# Editing a nanobody against a peroxiredoxin

Target, a peroxiredoxin from Gammaproteobacteria: AKQSEKGLILYFYPKDNTSGCSVQAQDFSQHLTQLQQLGYQVIGVSRDSIKSHEKFIANQQINFALVSDTDEQLCQYFGIIAEKKLYGKVSLGVVRSTLIFDNAGKLVYEMRNVRAKGHMDKLLAILPTL

Starting nanobody, numbered sequentially along the chain: QVQLVESGGGLVQAGGSLRLSCAASGLDVGLYVMGWFRQAPGKEREFVAAIDEDGDLFYADSVKGRFTISRDNSKNTQYLQMNSLKPEDTAVYYCAASSIREPSSLGDFDYWGQGTQVTVSS

This is the structural model for those sequences.
């Protein structure tokens, strides 16, 4: 790990180029310098292809790395795939989540089933306490 | 100030189709759970369909396969395409929006339109 870094923010989102996922990516891009000053790298993860990620990066001017989890290895390992219920109806999919690791690779905080709106404010509030 | 305005209702023969629109102002349809509800005279308002912020779709059993919910974020509008309409689909249809991720009751929806009448004649 880099000497000055506290860790890694790994966030999972459902799908490139959707409204919520674009808002979240824009929030991370706008605050990337602040997050790096707090000692964190940012990586986004979705099940989209590398080609889709390239378009998403260009469309939203994303300034951090995205990982293509097309075989769902990361999503399954971290328990990101879950049922969503709405009025008793079920949909299975990626649950928007943010996992925070220290510089030794240990998971130190997790935020699961988050909304894209307002997430950055909550994240910025917790990071200094870790 | 949030406003939801439904349009596209009307009279249609059984087996026909209608497309309802819900234009929103004061909120971004892509960041809310957007839903359609309906209410026939003397009955309780019932869930029809919803689309959440991630684009996942949810339908009442009575409309699944016949109705399709969608939205166009560039127009800040959601839609309900209603095919194979039946007389029992006759109701006032309401657009609704929720800031709650997994709403399960009418009280979980923060904003409502005034409704648009759909009448299906046999």

All structures and binding effects described here were predicted by computation, and none was measured.

## Candidate 1

The CDR2 edits p.Glu53Thr/p.Asp54Ser left predicted affinity about level, and the starting design remained the incumbent. Glu53 had formed salt bridges with target Arg96 and Arg115, whereas threonine only grazed Arg96. Ser54 still packed against target Pro14, but a hydrogen bond to Lys84 replaced the aspartate's bridges to Lys84 and Arg96. Binder Arg101 no longer sat near those like charges, which may have offset the losses.

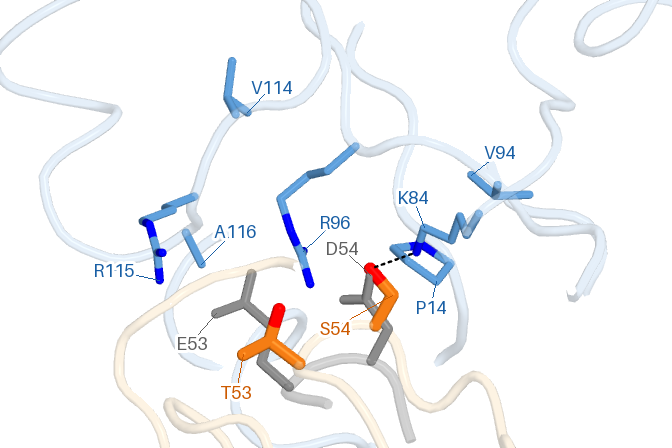
The p.Glu53Thr/p.Asp54Ser edits, with old side chains gray, new ones orange and target residues, including Pro14, Lys84, Arg96 and Arg115, blue. Dashes in these pictures mark polar contacts in a single prediction; the text follows the consensus of the predictions, so the two can differ.

## Candidate 2

With p.Leu31Gln/p.Ala50Leu/p.Asp52Tyr, computed binding went down sharply. In the incumbent, CDR1 Leu31 lay against target Val23, while in CDR2 Ala50 touched target Leu86 and Asp52 paired with Lys84. The candidate could not be placed reliably on the target. Crowding and the loss of a negative charge were plausible causes, but no edit could be singled out.

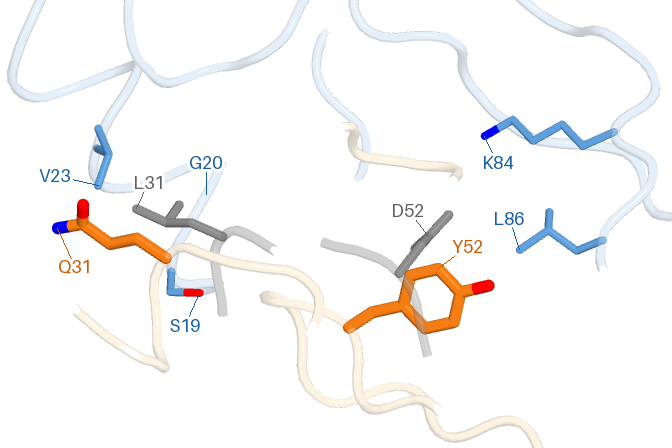
The p.Leu31Gln/p.Asp52Tyr edits with target Ser19, Val23, Lys84 and Leu86.

## Candidate 3

The combination p.Glu53Trp/p.Asp54Gln/p.Pro103Phe was far less likely to bind, by the model, and gave no dependable complex. It removed the CDR2 acids facing target Lys84, Arg96 and Arg115. It also replaced CDR3 Pro103, which had rested on target Leu86 and shared a backbone hydrogen bond with Tyr87. Proline restricts the backbone, so a change in loop shape may have contributed.

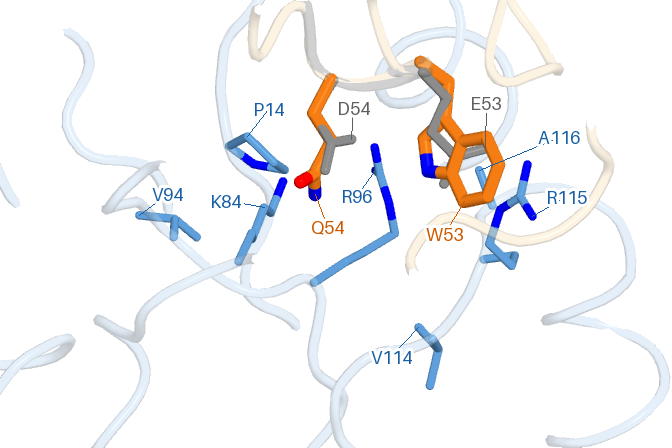
The p.Glu53Trp/p.Asp54Gln edits laid onto the earlier design's pose, near target Lys84, Arg96 and Arg115.

## Candidate 4

Predicted affinity increased with p.Glu53Asp/p.Ile100Pro/p.Ser104Ala, and this candidate became the incumbent. The shorter Asp53 gave up the salt bridges to target Arg96 and Arg115. In CDR3, positions 100 and 104 only brushed target Arg115 and Tyr87, respectively, before and after. Elsewhere, binder Phe58 gained packing on target Lys85 and Val90, binder Glu102 lost its hold on Lys85, and binder Arg101 was no longer close to Arg96. Better packing or a stiffer loop may have helped, though the edited residues' own contacts did not explain the gain.

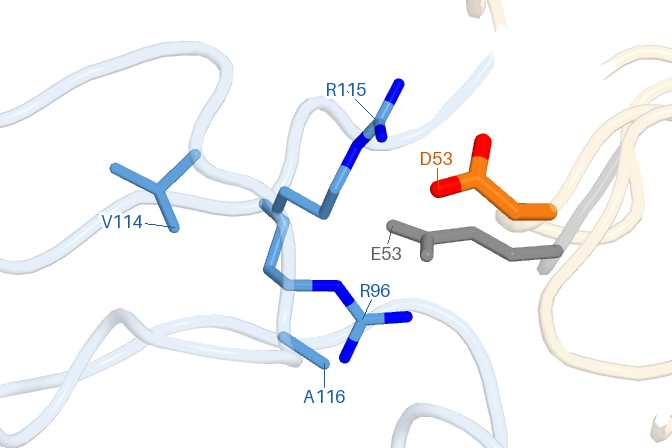
The p.Glu53Asp edit beside target Arg96 and Arg115.

## Candidate 5

The pair p.Asp28Gln/p.Phe109Leu lowered computed binding greatly relative to the new incumbent. Asp28 in CDR1 had hydrogen-bonded to target Ser19, and Phe109 in CDR3 had packed against target Tyr87. No trustworthy arrangement emerged for the candidate. Leucine may have been a poor substitute for a ring beside that tyrosine, but its effect was inseparable from that of Gln28.

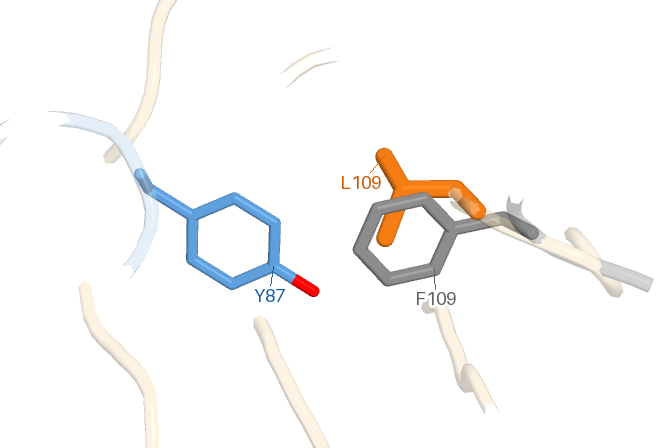
The p.Phe109Leu edit beside target Tyr87.

## Candidate 6

After p.Asp53Glu/p.Arg101Pro/p.Ala104Ser, predicted affinity decreased steeply. Glu53 recovered its bridges to target Arg96 and Arg115, and Ser104 remained marginal to the interface. In CDR3, Arg101 had hydrogen-bonded to the side chain and backbone of target Asn113, whereas proline, which cannot donate such bonds, kept only the packing on Arg115. That loss was a likely cause, although the candidate also reversed part of candidate 4 and lost the added packing of binder Phe58.

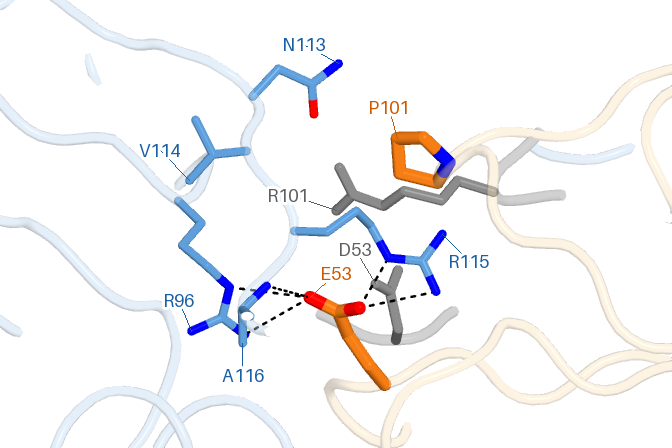
The p.Asp53Glu/p.Arg101Pro edits with target Arg96, Asn113 and Arg115.

## Candidate 7

The CDR2 edits p.Asp52Pro/p.Tyr59Leu made the nanobody less likely to bind, by the model. Pro52 leaned on target Leu86 but could not replace the aspartate's salt bridge to Lys84, and binder Asp54 lost its bridge to target Arg96. Position 59 hardly reached target Lys89 in either form. The result suggested that charge pairing suited position 52 better than nonpolar contact.

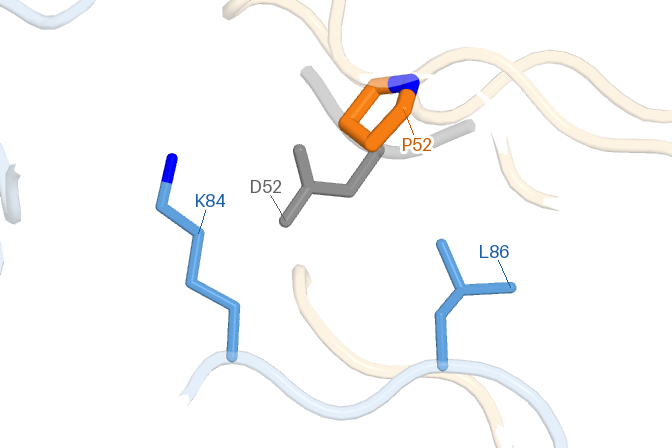
The p.Asp52Pro edit with target Lys84 and Leu86.

## Candidate 8

Computed binding went up with p.Ala50Gly/p.Asp56Leu, and both CDR2 edits were carried forward. Asp56 had packed and paired with target Lys84. Leucine surrendered the salt bridge but spread across the target strand residues Lys84, Ser91, Leu92 and Gly93. Gly50, lacking alanine's methyl group, retained only faint contact with target Leu86. The broader packing at 56 offered the simplest explanation, though neither edit was tested alone.

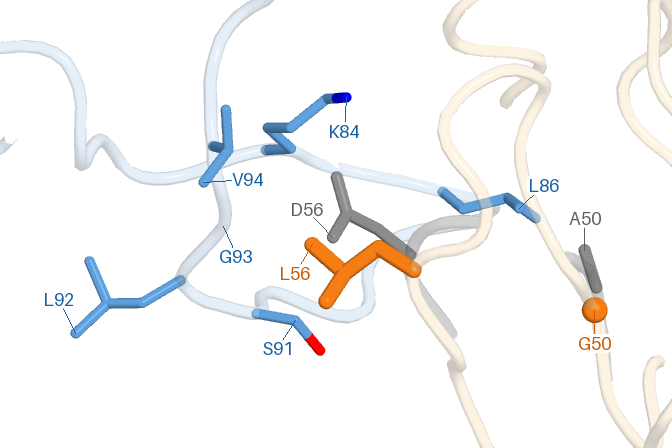
The p.Ala50Gly/p.Asp56Leu edits with target Lys84, Leu86, Ser91, Leu92 and Gly93.

## Candidate 9

Introducing p.Val33Leu/p.Pro103Met brought a large decrease in predicted affinity. Val33 in CDR1 and Pro103 in CDR3 had both pressed against target Leu86, and the model could not settle on a placement with their replacements. Both new residues were still hydrophobic, so size or backbone shape probably mattered. As in candidate 3, Pro103 was not changed in isolation.

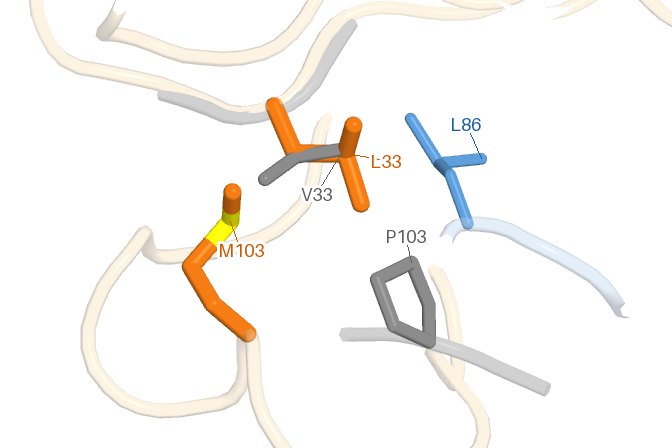
The p.Val33Leu/p.Pro103Met edits laid onto the earlier design's pose, around target Leu86.

## Candidate 10

With the CDR3 edits p.Ser99Tyr/p.Gly107Ser, the design was more likely to bind, by the model, and took over as incumbent. Tyr99 kept the backbone hydrogen bond to target Arg115 and added packing against it. An aromatic ring suits arginine's flat, charged group and its aliphatic stem. Position 107 had no lasting target contact before or after, making tyrosine the likelier contributor, though an effect of serine on the loop remained possible.

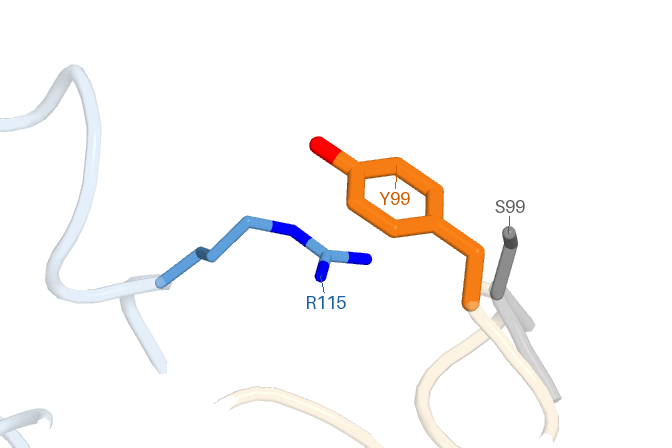
The p.Ser99Tyr edit beside target Arg115.

## Candidate 11

For p.Arg101Pro/p.Ala104Glu, computed binding fell far below the incumbent's, with no reliable bound structure. Binder Arg101 had hydrogen-bonded to target Asn113 and to the backbones of Asn113 and Val114, despite the nearby positive charges of Lys84 and Arg115. Binder Ala104 had only skimmed target Tyr87. Together with candidate 6, this suggested that the arginine's bonds outweighed the repulsion, although position 104 changed both times.

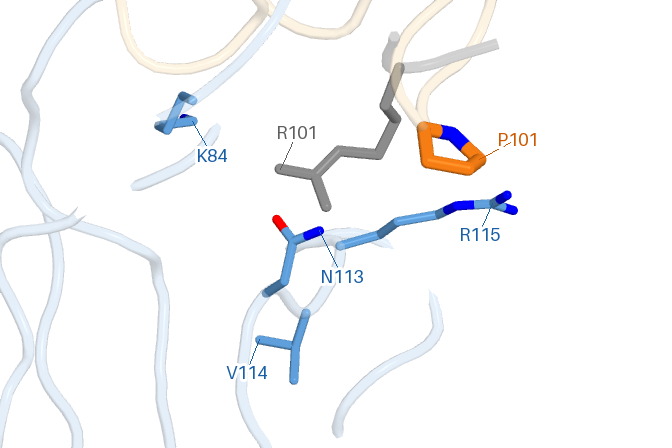
The p.Arg101Pro edit with target Lys84, Asn113, Val114 and Arg115.

## Candidate 12

Predicted affinity decreased greatly with the CDR3 edits p.Tyr99Phe/p.Ala104Phe. Phe99 held no stable target contact, losing the tyrosine's grip on Arg115. Phe104 packed against target Lys84 and Leu86, but binder Asp52 lost its bridge to Lys84, and binder Arg101 its bond to the Asn113 backbone. The bulky ring at 104 may have shifted the interface, though the missing hydroxyl at 99 could not be excluded.

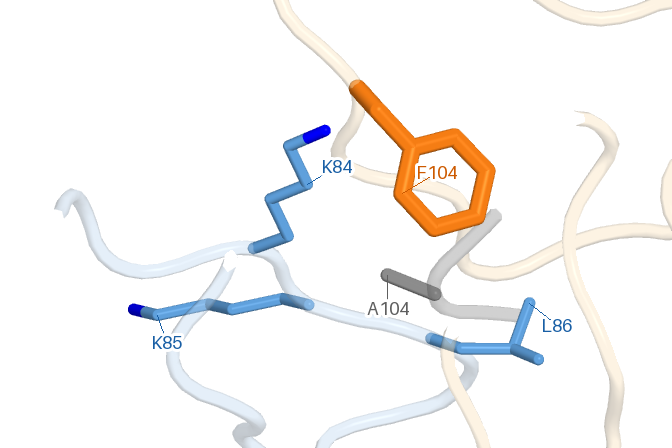
The p.Ala104Phe edit near target Lys84, Lys85 and Leu86, with the old binder laid onto the new pose.

## Candidate 13

Computed binding was essentially unchanged by p.Leu56Thr/p.Phe109Trp, so the incumbent stayed. Thr56 packed on and hydrogen-bonded to target Lys84, but lacked leucine's reach to Ser91, Leu92 and Gly93. The larger Trp109 kept the contact with target Tyr87 and extended to Leu86. Either both edits were tolerated or their effects cancelled.

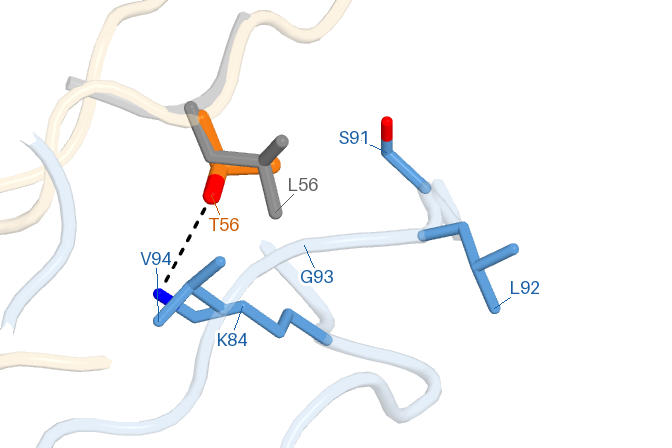
The p.Leu56Thr edit with target Lys84, Ser91, Leu92 and Gly93.

## Candidate 14

The model rated p.Gly30Leu/p.Glu102Lys much less likely to bind. Position 30 in CDR1 only grazed the region of target Ser19 in either form, and in CDR3 Lys102 lost the glutamate's light touch on target Lys85 and Asn113. Larger losses lay elsewhere: binder Leu31 left Ser19, Asp52 lost its bridge to target Lys84, and Tyr99 its bond to target Arg115. Added positive charge near a basic surface, or the loss of glycine's flexibility, may have disturbed the fit.

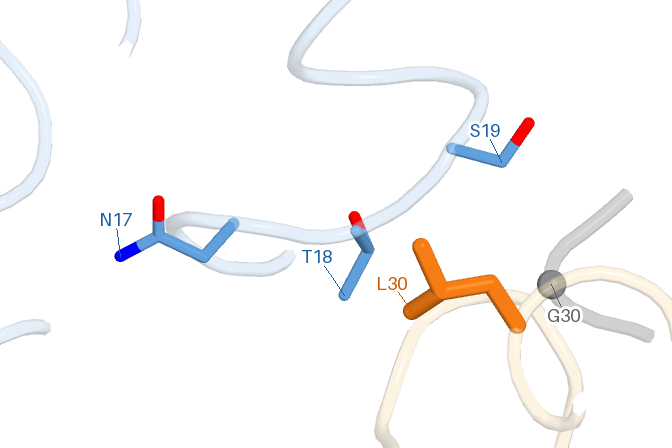
The p.Gly30Leu edit beside target Asn17, Thr18 and Ser19.

## Candidate 15

With p.Leu31Ala/p.Leu57Tyr, computed binding went down. Leu31 in CDR1 had packed on target Ser19, whereas the small alanine made only glancing contact with Arg115. In CDR2, position 57 bonded to target Ser91 through its backbone with either side chain. Lost packing at 31 was a plausible cause, apparently not repaid by new contacts from binder Asn73 and Glu102 to target Ser19 and Lys85, respectively.

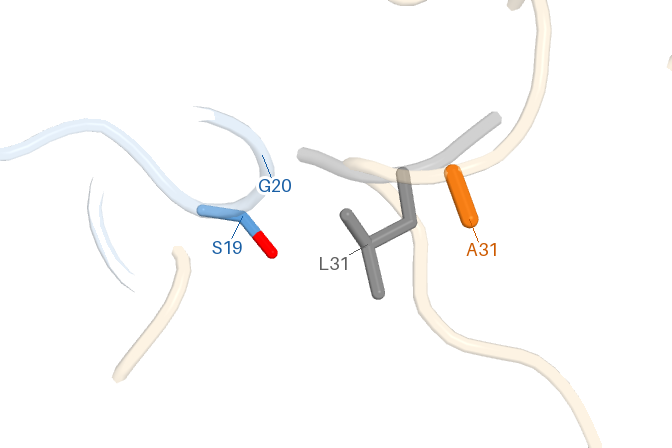
The p.Leu31Ala edit beside target Ser19 and Gly20.

## The final design and the target's preferences

Candidate 10 was the best overall, carrying p.Ala50Gly/p.Glu53Asp/p.Asp56Leu/p.Ser99Tyr/p.Ile100Pro/p.Ser104Ala/p.Gly107Ser. Its predicted binding was far better than the start's, and its interface was modelled with moderate confidence.

Final sequence: QVQLVESGGGLVQAGGSLRLSCAASGLDVGLYVMGWFRQAPGKEREFVAGIDDDGLLFYADSVKGRFTISRDNSKNTQYLQMNSLKPEDTAVYYCAASYPREPASLSDFDYWGQGTQVTVSS

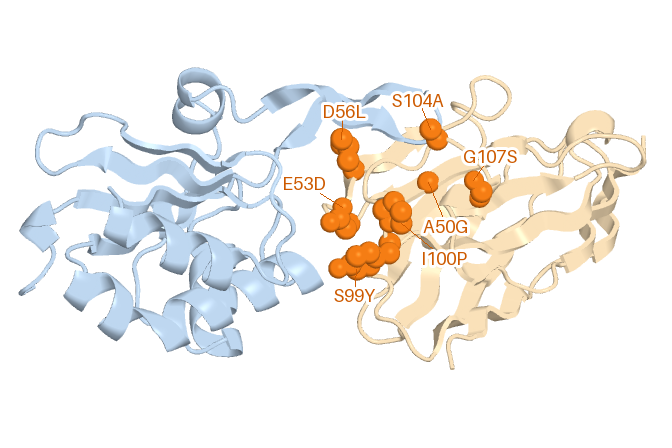
The whole final complex, with the target pale blue, the binder pale orange and side chains that differ from the start as orange spheres.

The predictions favored a close hydrophobic fit around target Leu86 and Tyr87, supplied by binder Val33, Phe37, Phe47, Phe58, Pro103 and an aromatic residue at 109. Around this core, they favored acids at binder positions 52, 54 and 61 facing target Lys84, Arg96 and Lys89. Not every salt bridge was needed: those at 53 and 56 disappeared in improved designs, with leucine at 56 covering the target's strands instead. At target Asn113 to Arg115, the preferred partners were tyrosine at binder position 99 and a hydrogen-bonding arginine at 101.

The predictions disfavored designs that replaced binder Asp52 or Pro103, put proline at 101, enlarged positions 33, 50 or 104, swapped out Leu31, or paired a bulky residue at 30 with lysine at 102. Because every candidate combined edits, these preferences for single positions remained inferences.